Designing a minibinder for an ASCH domain-containing protein

How does a small protein grip a surface crowded with lysines and arginines? This site on an ASCH domain-containing protein mixes those flexible, positive side chains with exposed backbone and a few hydrophobic groups. A binder has to compensate for the water it strips from any polar group it covers. The structures and binding effects described here are plausible, but all are computed rather than measured.

Target sequence: MLIKLEVLEKIKSGEITLQFRRWRRRTVKAGGTLKTKVGVLQIGAITPIRAEDVTDTDARRAGFRDVADFLVWLDTMKQGELDRIEVSYKGE

Starting binder: SLEEMRSILRELEENPDKEYSNDEYAMMMQIFIREYKYQLKKNGGEAPPEYEEVFERFKDDYMASYSDKEIQEMLQ

Structure prediction before any mutation:
């Protein structure tokens, strides 16, 4: 799973606890881990979701200001099924 | 090289259960960006069709965190 360094730092600090992906191929497994430059991330549940069902709370957990900000970002992405991915920092 | 790009895609497609680190995916992406950018510069802003095919396959499957605008910026 590709994650930008600035996002990795926010996952480590606890500021970000969700990621959203439109992808044909999942590059992480629910309950798995991801080794990164900032340490090991814990991958929680991966849940299919419709864009209209994303809340302001979930958008903020992913680092967006609100759902409107998230939808602007989502419109710049490739089409595909949307996954809601729980992420947390496991440790160095 | 095109063979390096094809070899990466072959490994990823033939080993769907293999776990890669974030850094390993980033290194794969850097190879694809480097090779495609070179072809664009060499050919006046166009890449040969075989390079475009393998770049689009990697982009579509493994670069879900990047917009087309961000990818174009990497190729500058």

Each mutant carries swaps in the binder and is compared with the reference, the best design so far, which is initially the starting binder.

What happens with D17L, D61P, Y62E and Y66E? D17 grazes target K29, D61 forms a salt bridge with target R24, Y62 lies against target R25 and T27, and Y66 against target L2 and K4.

Prediction: Computed binding goes down sharply, and no reliable pose emerges. Losing two aromatic contacts and putting proline in a helix could both contribute.

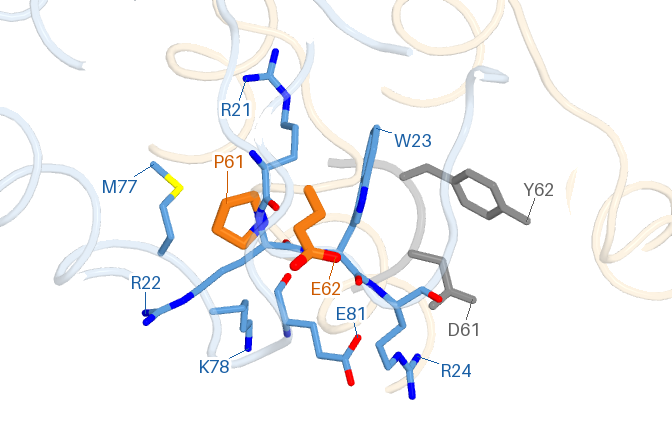
Y62E and D61P near target W23, R24 and K78, with old side chains gray, new ones orange and target residues blue. Dashes in these pictures mark polar contacts in a single prediction; the description keeps to bonds found in a majority of the models.

How about N22I, Y66F, D68W and E70W? N22 hydrogen-bonds to the backbone of target M1 and I3. Y66 touches target L2 and K4, D68 skims target T76 and K78, and E70 pairs with target K4.

Prediction: This is a far poorer predicted binder, with no dependable placement. Isoleucine cannot supply asparagine's side-chain hydrogen bonds, one of several possible causes.

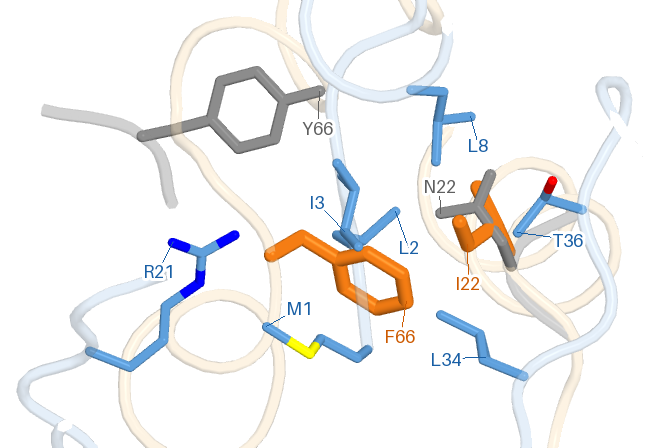
N22I and Y66F beside target M1, L2 and I3.

What do E19Y, D60Y, Y62L and A64E do? E19 brushes target K29, D60 pairs with target K78, Y62 hydrogen-bonds to target R25, and A64 lightly meets target R21 to W23.

Prediction: The mutant underperforms in silico. Y19 gains contact with target T27 to K29, and Y60 and E64 reach target K78, but L62 only grazes target L2. The new packing may not repay the loss of Y62's contacts and the salt bridges of binder D60 and D23.

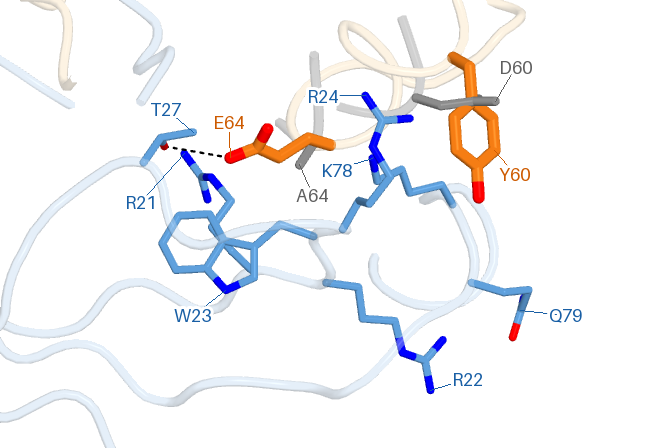
A64E and D60Y with target W23 and K78.

What does D61G do alone? This aspartate, in the binder's third helix, forms the salt bridge with target R24.

Prediction: Computed binding is essentially unchanged, so the reference stays. Glycine makes only glancing contact with target R25, suggesting that the bridge is dispensable.

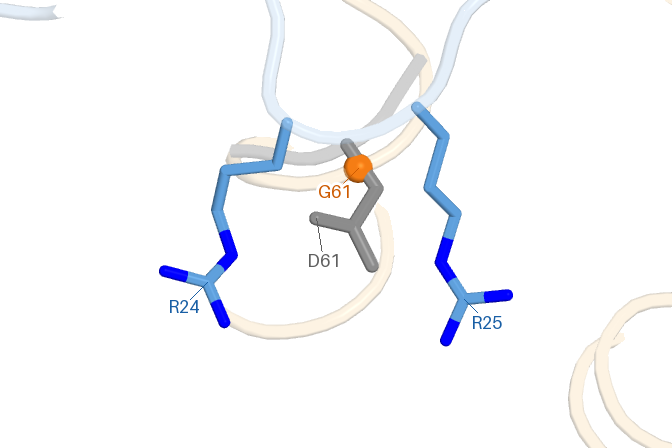
D61G near target R24 and R25.

How do M27E, Y38K, N43H and K59R fare? The first three positions, in the second helix, have no lasting target contact, while K59 sits near the like charge of target K78.

Prediction: The mutant performs about as well in silico and is not kept. None of the new side chains steadily engages the target, which probably explains the tie.

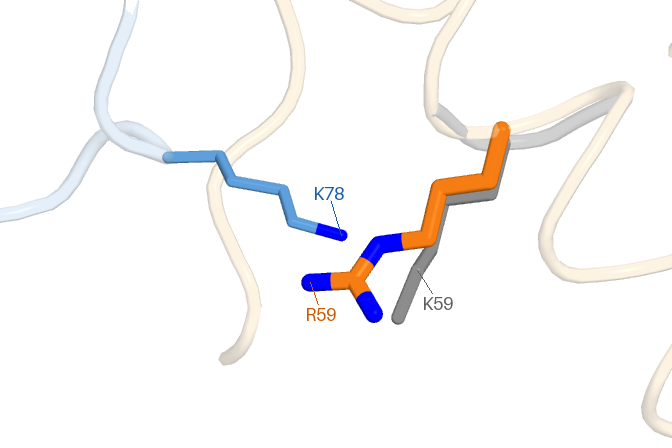
K59R and target K78.

What follows from D23Y, D61Y, A64R and S67M? D23 and D61 pair with target K37 and R24 respectively, A64 skirts target R21 to W23, and S67 rests on target T76.

Prediction: These swaps are predicted to destabilize the complex greatly, leaving its geometry uncertain. Removing two acids and adding arginine plausibly suits this positive surface poorly.

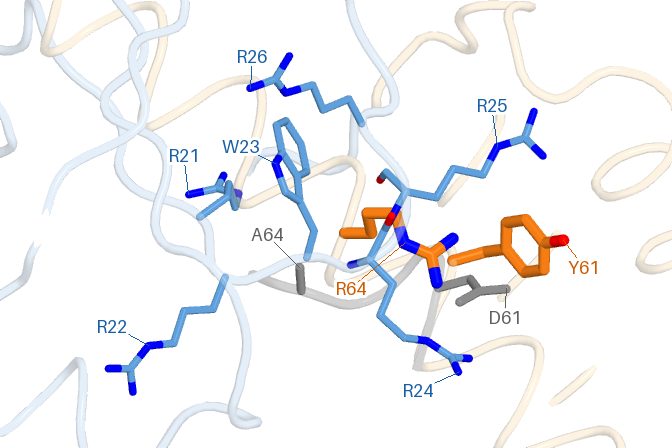
D61Y and A64R along target R21 to R26.

And P16Y with M63F? Both lie in binder loops, where the P16 backbone hydrogen-bonds to target R25 and M63 just reaches target L2.

Prediction: Computed binding goes down. Without a trustworthy pose, the contacts cannot say why.

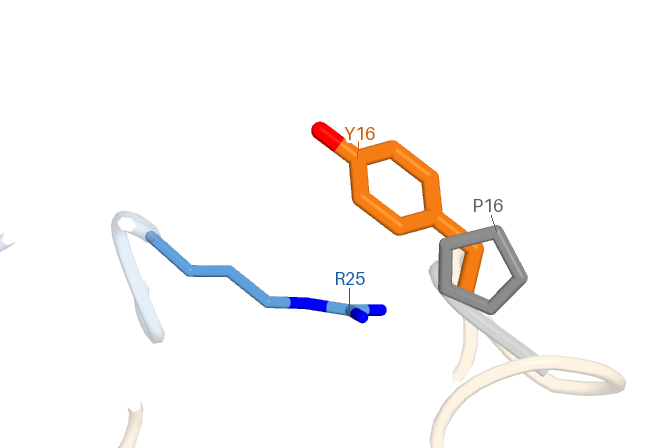
P16Y next to target R25.

What comes of N22R, E56D, A64R and D68N? N22 bonds to the target backbone and nestles against target L34 and T36. E56 and D68 faintly contact target K78, and A64 grazes target W23.

Prediction: The mutant underperforms badly in silico and finds no convincing pose. Arginine may be too bulky at position 22, and both new arginines risk repulsion.

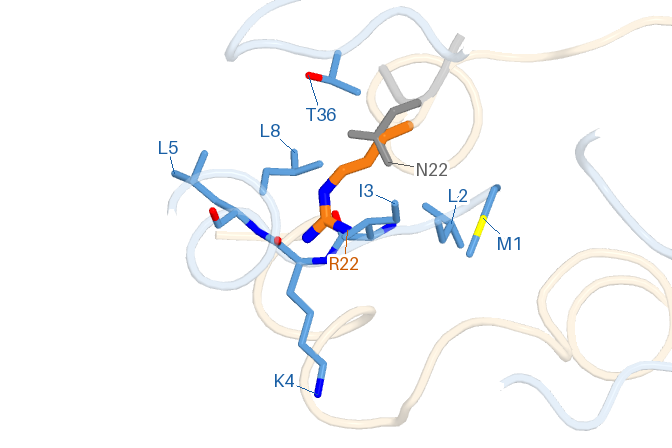
N22R among target M1, I3 and T36.

Where do R6K, E46R, D60K and S65G lead? R6 and E46 lack steady target contacts, D60 pairs with target K78, and S65 hydrogen-bonds to the backbone of target L2.

Prediction: The result is a poorer predicted binder whose placement is unresolved. Two acid-to-base reversals and a more flexible loop are possible causes.

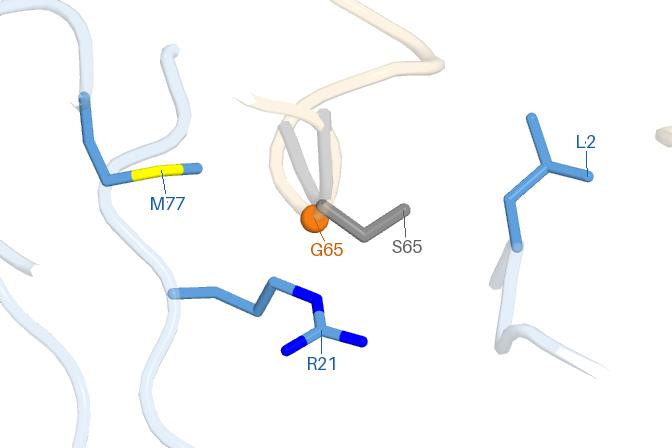
S65G with target L2, R21 and M77.

What about P16L, N22V, D23W and D61G? The P16 backbone bonds to target R25, N22 to the backbone of target M1 and I3, and the two aspartates pair with target K37 and R24.

Prediction: Computed binding goes down steeply, with no credible pose. Since D61G alone is neutral, suspicion falls on the other swaps.

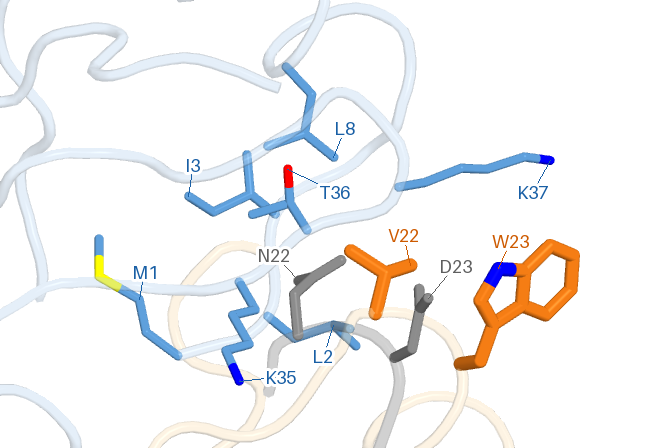
N22V and D23W beside target M1, I3 and K37.

How does the complex respond to E19Q, M29K, K59R and S65P? E19 grazes target K29, M29 touches target L2, K59 neighbors target K78, and S65 bonds to the target L2 backbone.

Prediction: Computed binding holds roughly level, and the reference stands. Binder K29 still touches target L2, while P65 lies against target L2 and R21, perhaps offsetting the lost hydrogen bond.

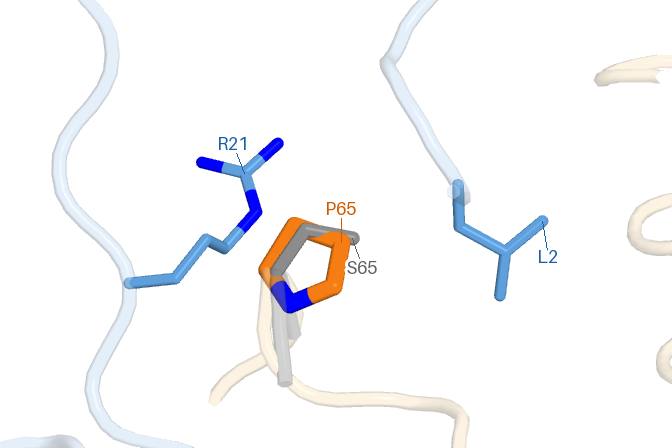
S65P near target L2 and R21.

What does S65D do by itself? It replaces that same loop serine, whose hydroxyl bonds to the backbone of target L2.

Prediction: The swap is predicted to stabilize the complex, and this mutant becomes the reference. D65 forms a salt bridge with target R21, hydrogen-bonds with target K4, including its backbone, and touches target L2. A short carboxylate seems well suited to serve a charge and a backbone together.

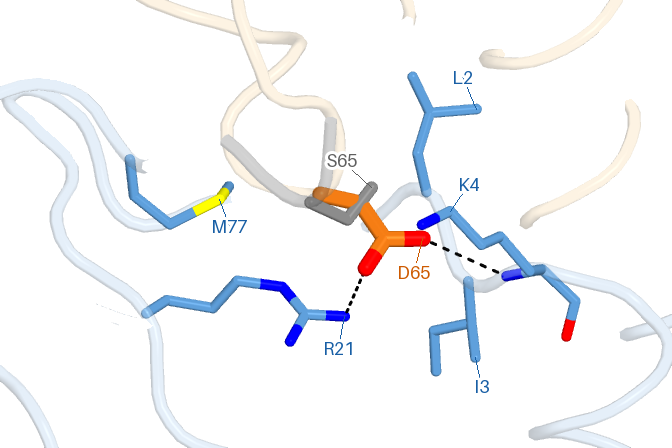
S65D with target L2, K4 and R21.

What happens on adding E19Q and A64D? Both are loop positions, with E19 brushing target K29 and A64 now resting on target W23.

Prediction: The mutant outperforms in silico, and both swaps carry forward. Q19 remains peripheral, while D64 contacts target R21 as well as W23. Another acid near arginine may help, although neither swap is tested alone.

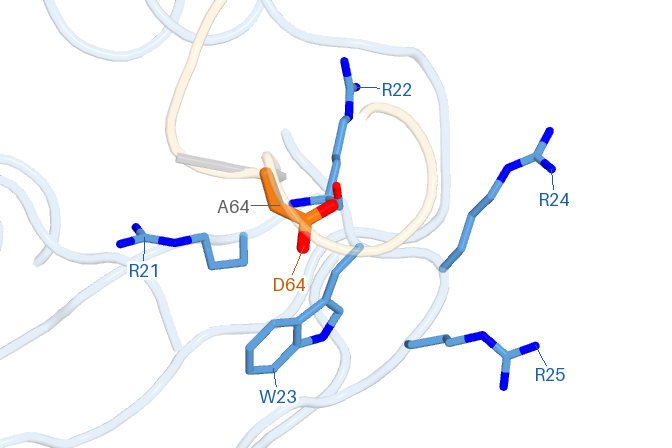
A64D beside target R21 and W23.

How do D23I and E70K compare? In this reference D23 leans on target K37, and E70, in the fourth helix, pairs with target K4.

Prediction: Computed binding goes down. I23 touches target T36 and K37, but K70 has no steady partner. The broken salt bridge is a likely contributor.

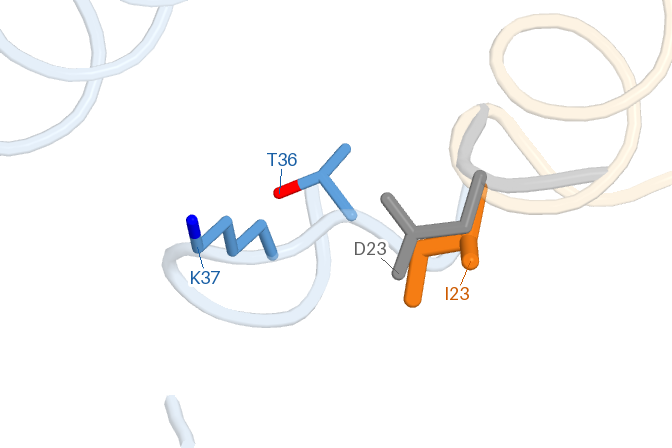
D23I near target T36 and K37.

What is the effect of D23R, A26L, D60E and Y66I? D23 contacts target K37 and Y66 target K4, while A26 skims target L2 and D60 skims target R24 and K78.

Prediction: This is a poorer predicted binder. L26 meets target L2 and E60 pairs with target R24, but binder R23 and I66 lose the earlier packing. Those losses and the added positive charge may outweigh the gains.

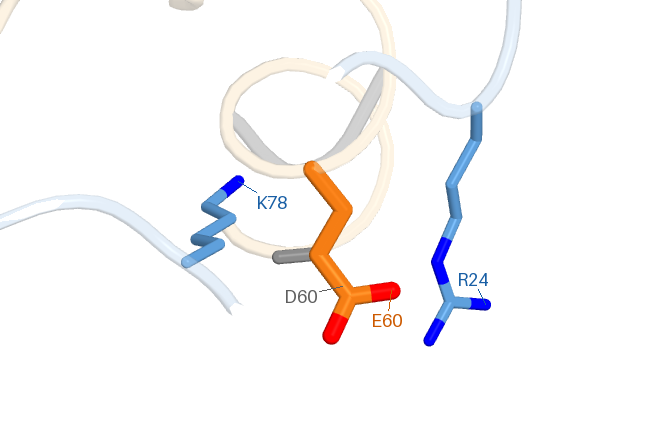
D60E with target R24 and K78.

What do D17A, D23E, A26E and D61G bring? D17 and A26 lightly touch target K29 and L2 respectively, D23 contacts target K37, and D61 now pairs with target R25.

Prediction: Computed binding goes up, making this the reference. E23 keeps contact with target K37, E26 settles against target L2, and G61 gives up the bridge, while binder D64 gains one with target K78. The acids may be better distributed, but no single swap can take credit.

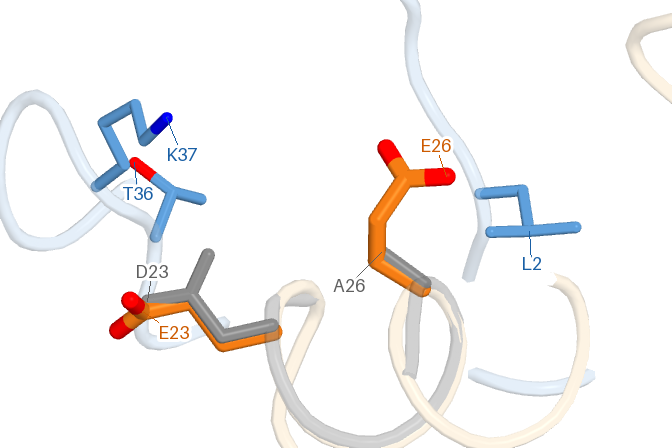
D23E and A26E beside target L2, T36 and K37.

How do N22S and D64K fare? N22 bonds to the backbone of target M1 and K35, while D64 touches target W23 and pairs with target K78.

Prediction: The pair is predicted to destabilize the complex severely, and no clear pose remains. Serine may be too short to replace asparagine, and lysine may repel target K78.

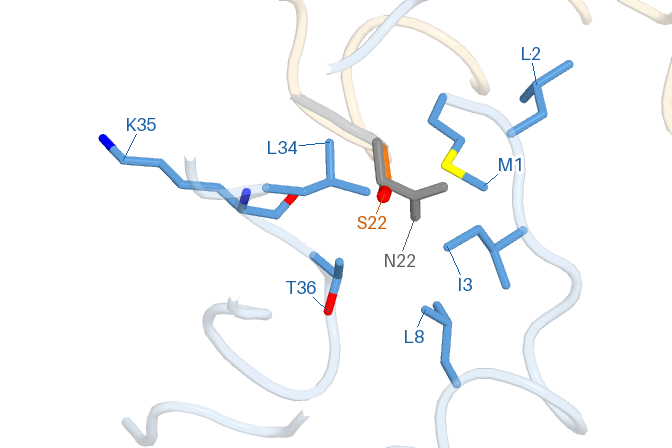
N22S among target M1, L34, K35 and T36.

What results from A17V, D65F, D68N and E70R? A17 and D68 graze target K29 and T76 respectively, D65 engages target L2, K4 and R21, and E70 pairs with target K4.

Prediction: The mutant underperforms by a wide margin in silico and cannot be placed reliably. Removing three acids, two of them in salt bridges, is a plausible reason.

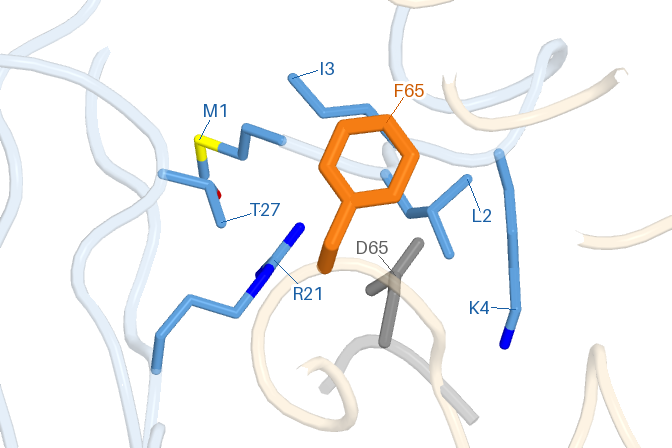
D65F near target L2, K4 and R21.

The best design overall carries D17A, E19Q, D23E, A26E, D61G, A64D and S65D, and is a far better predicted binder than the start.

Final binder: SLEEMRSILRELEENPAKQYSNEEYEMMMQIFIREYKYQLKKNGGEAPPEYEEVFERFKDGYMDDYSDKEIQEMLQ

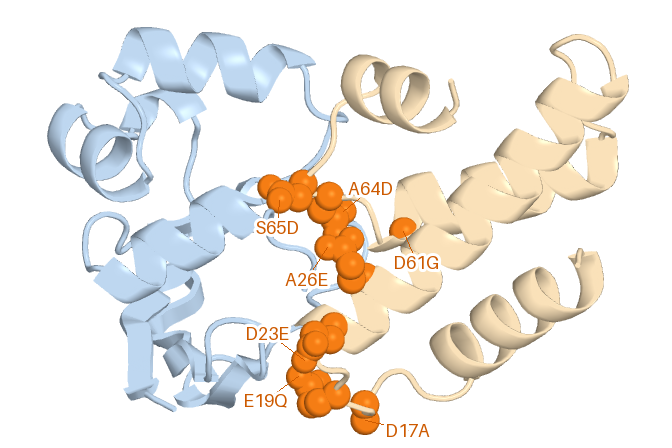
The final complex, with the target pale blue, the binder pale orange and side chains that differ from the start as orange spheres.

What does this target want from a binder? The predictions favor well-placed acids. The clearest case is aspartate at binder position 65, which meets both target R21 and the target K4 backbone. Binder D60, D64 and E70 pair with target R24, K78 and K4 respectively, and E23 lies against target K37, though their support comes from combined swaps. The acid at binder position 61 appears optional.

The predictions also favor keeping asparagine at binder position 22 for backbone hydrogen bonding, and tyrosines at 62, against target R25, and 66, against target L2 and K4. Binder Y25, never varied, joins E26 and M29 around target L2. Every mutant that replaces N22, Y62 or Y66 underperforms in silico, always alongside other swaps. The changes to avoid, on these predictions, are removing those side chains and turning interface acids into lysine or arginine.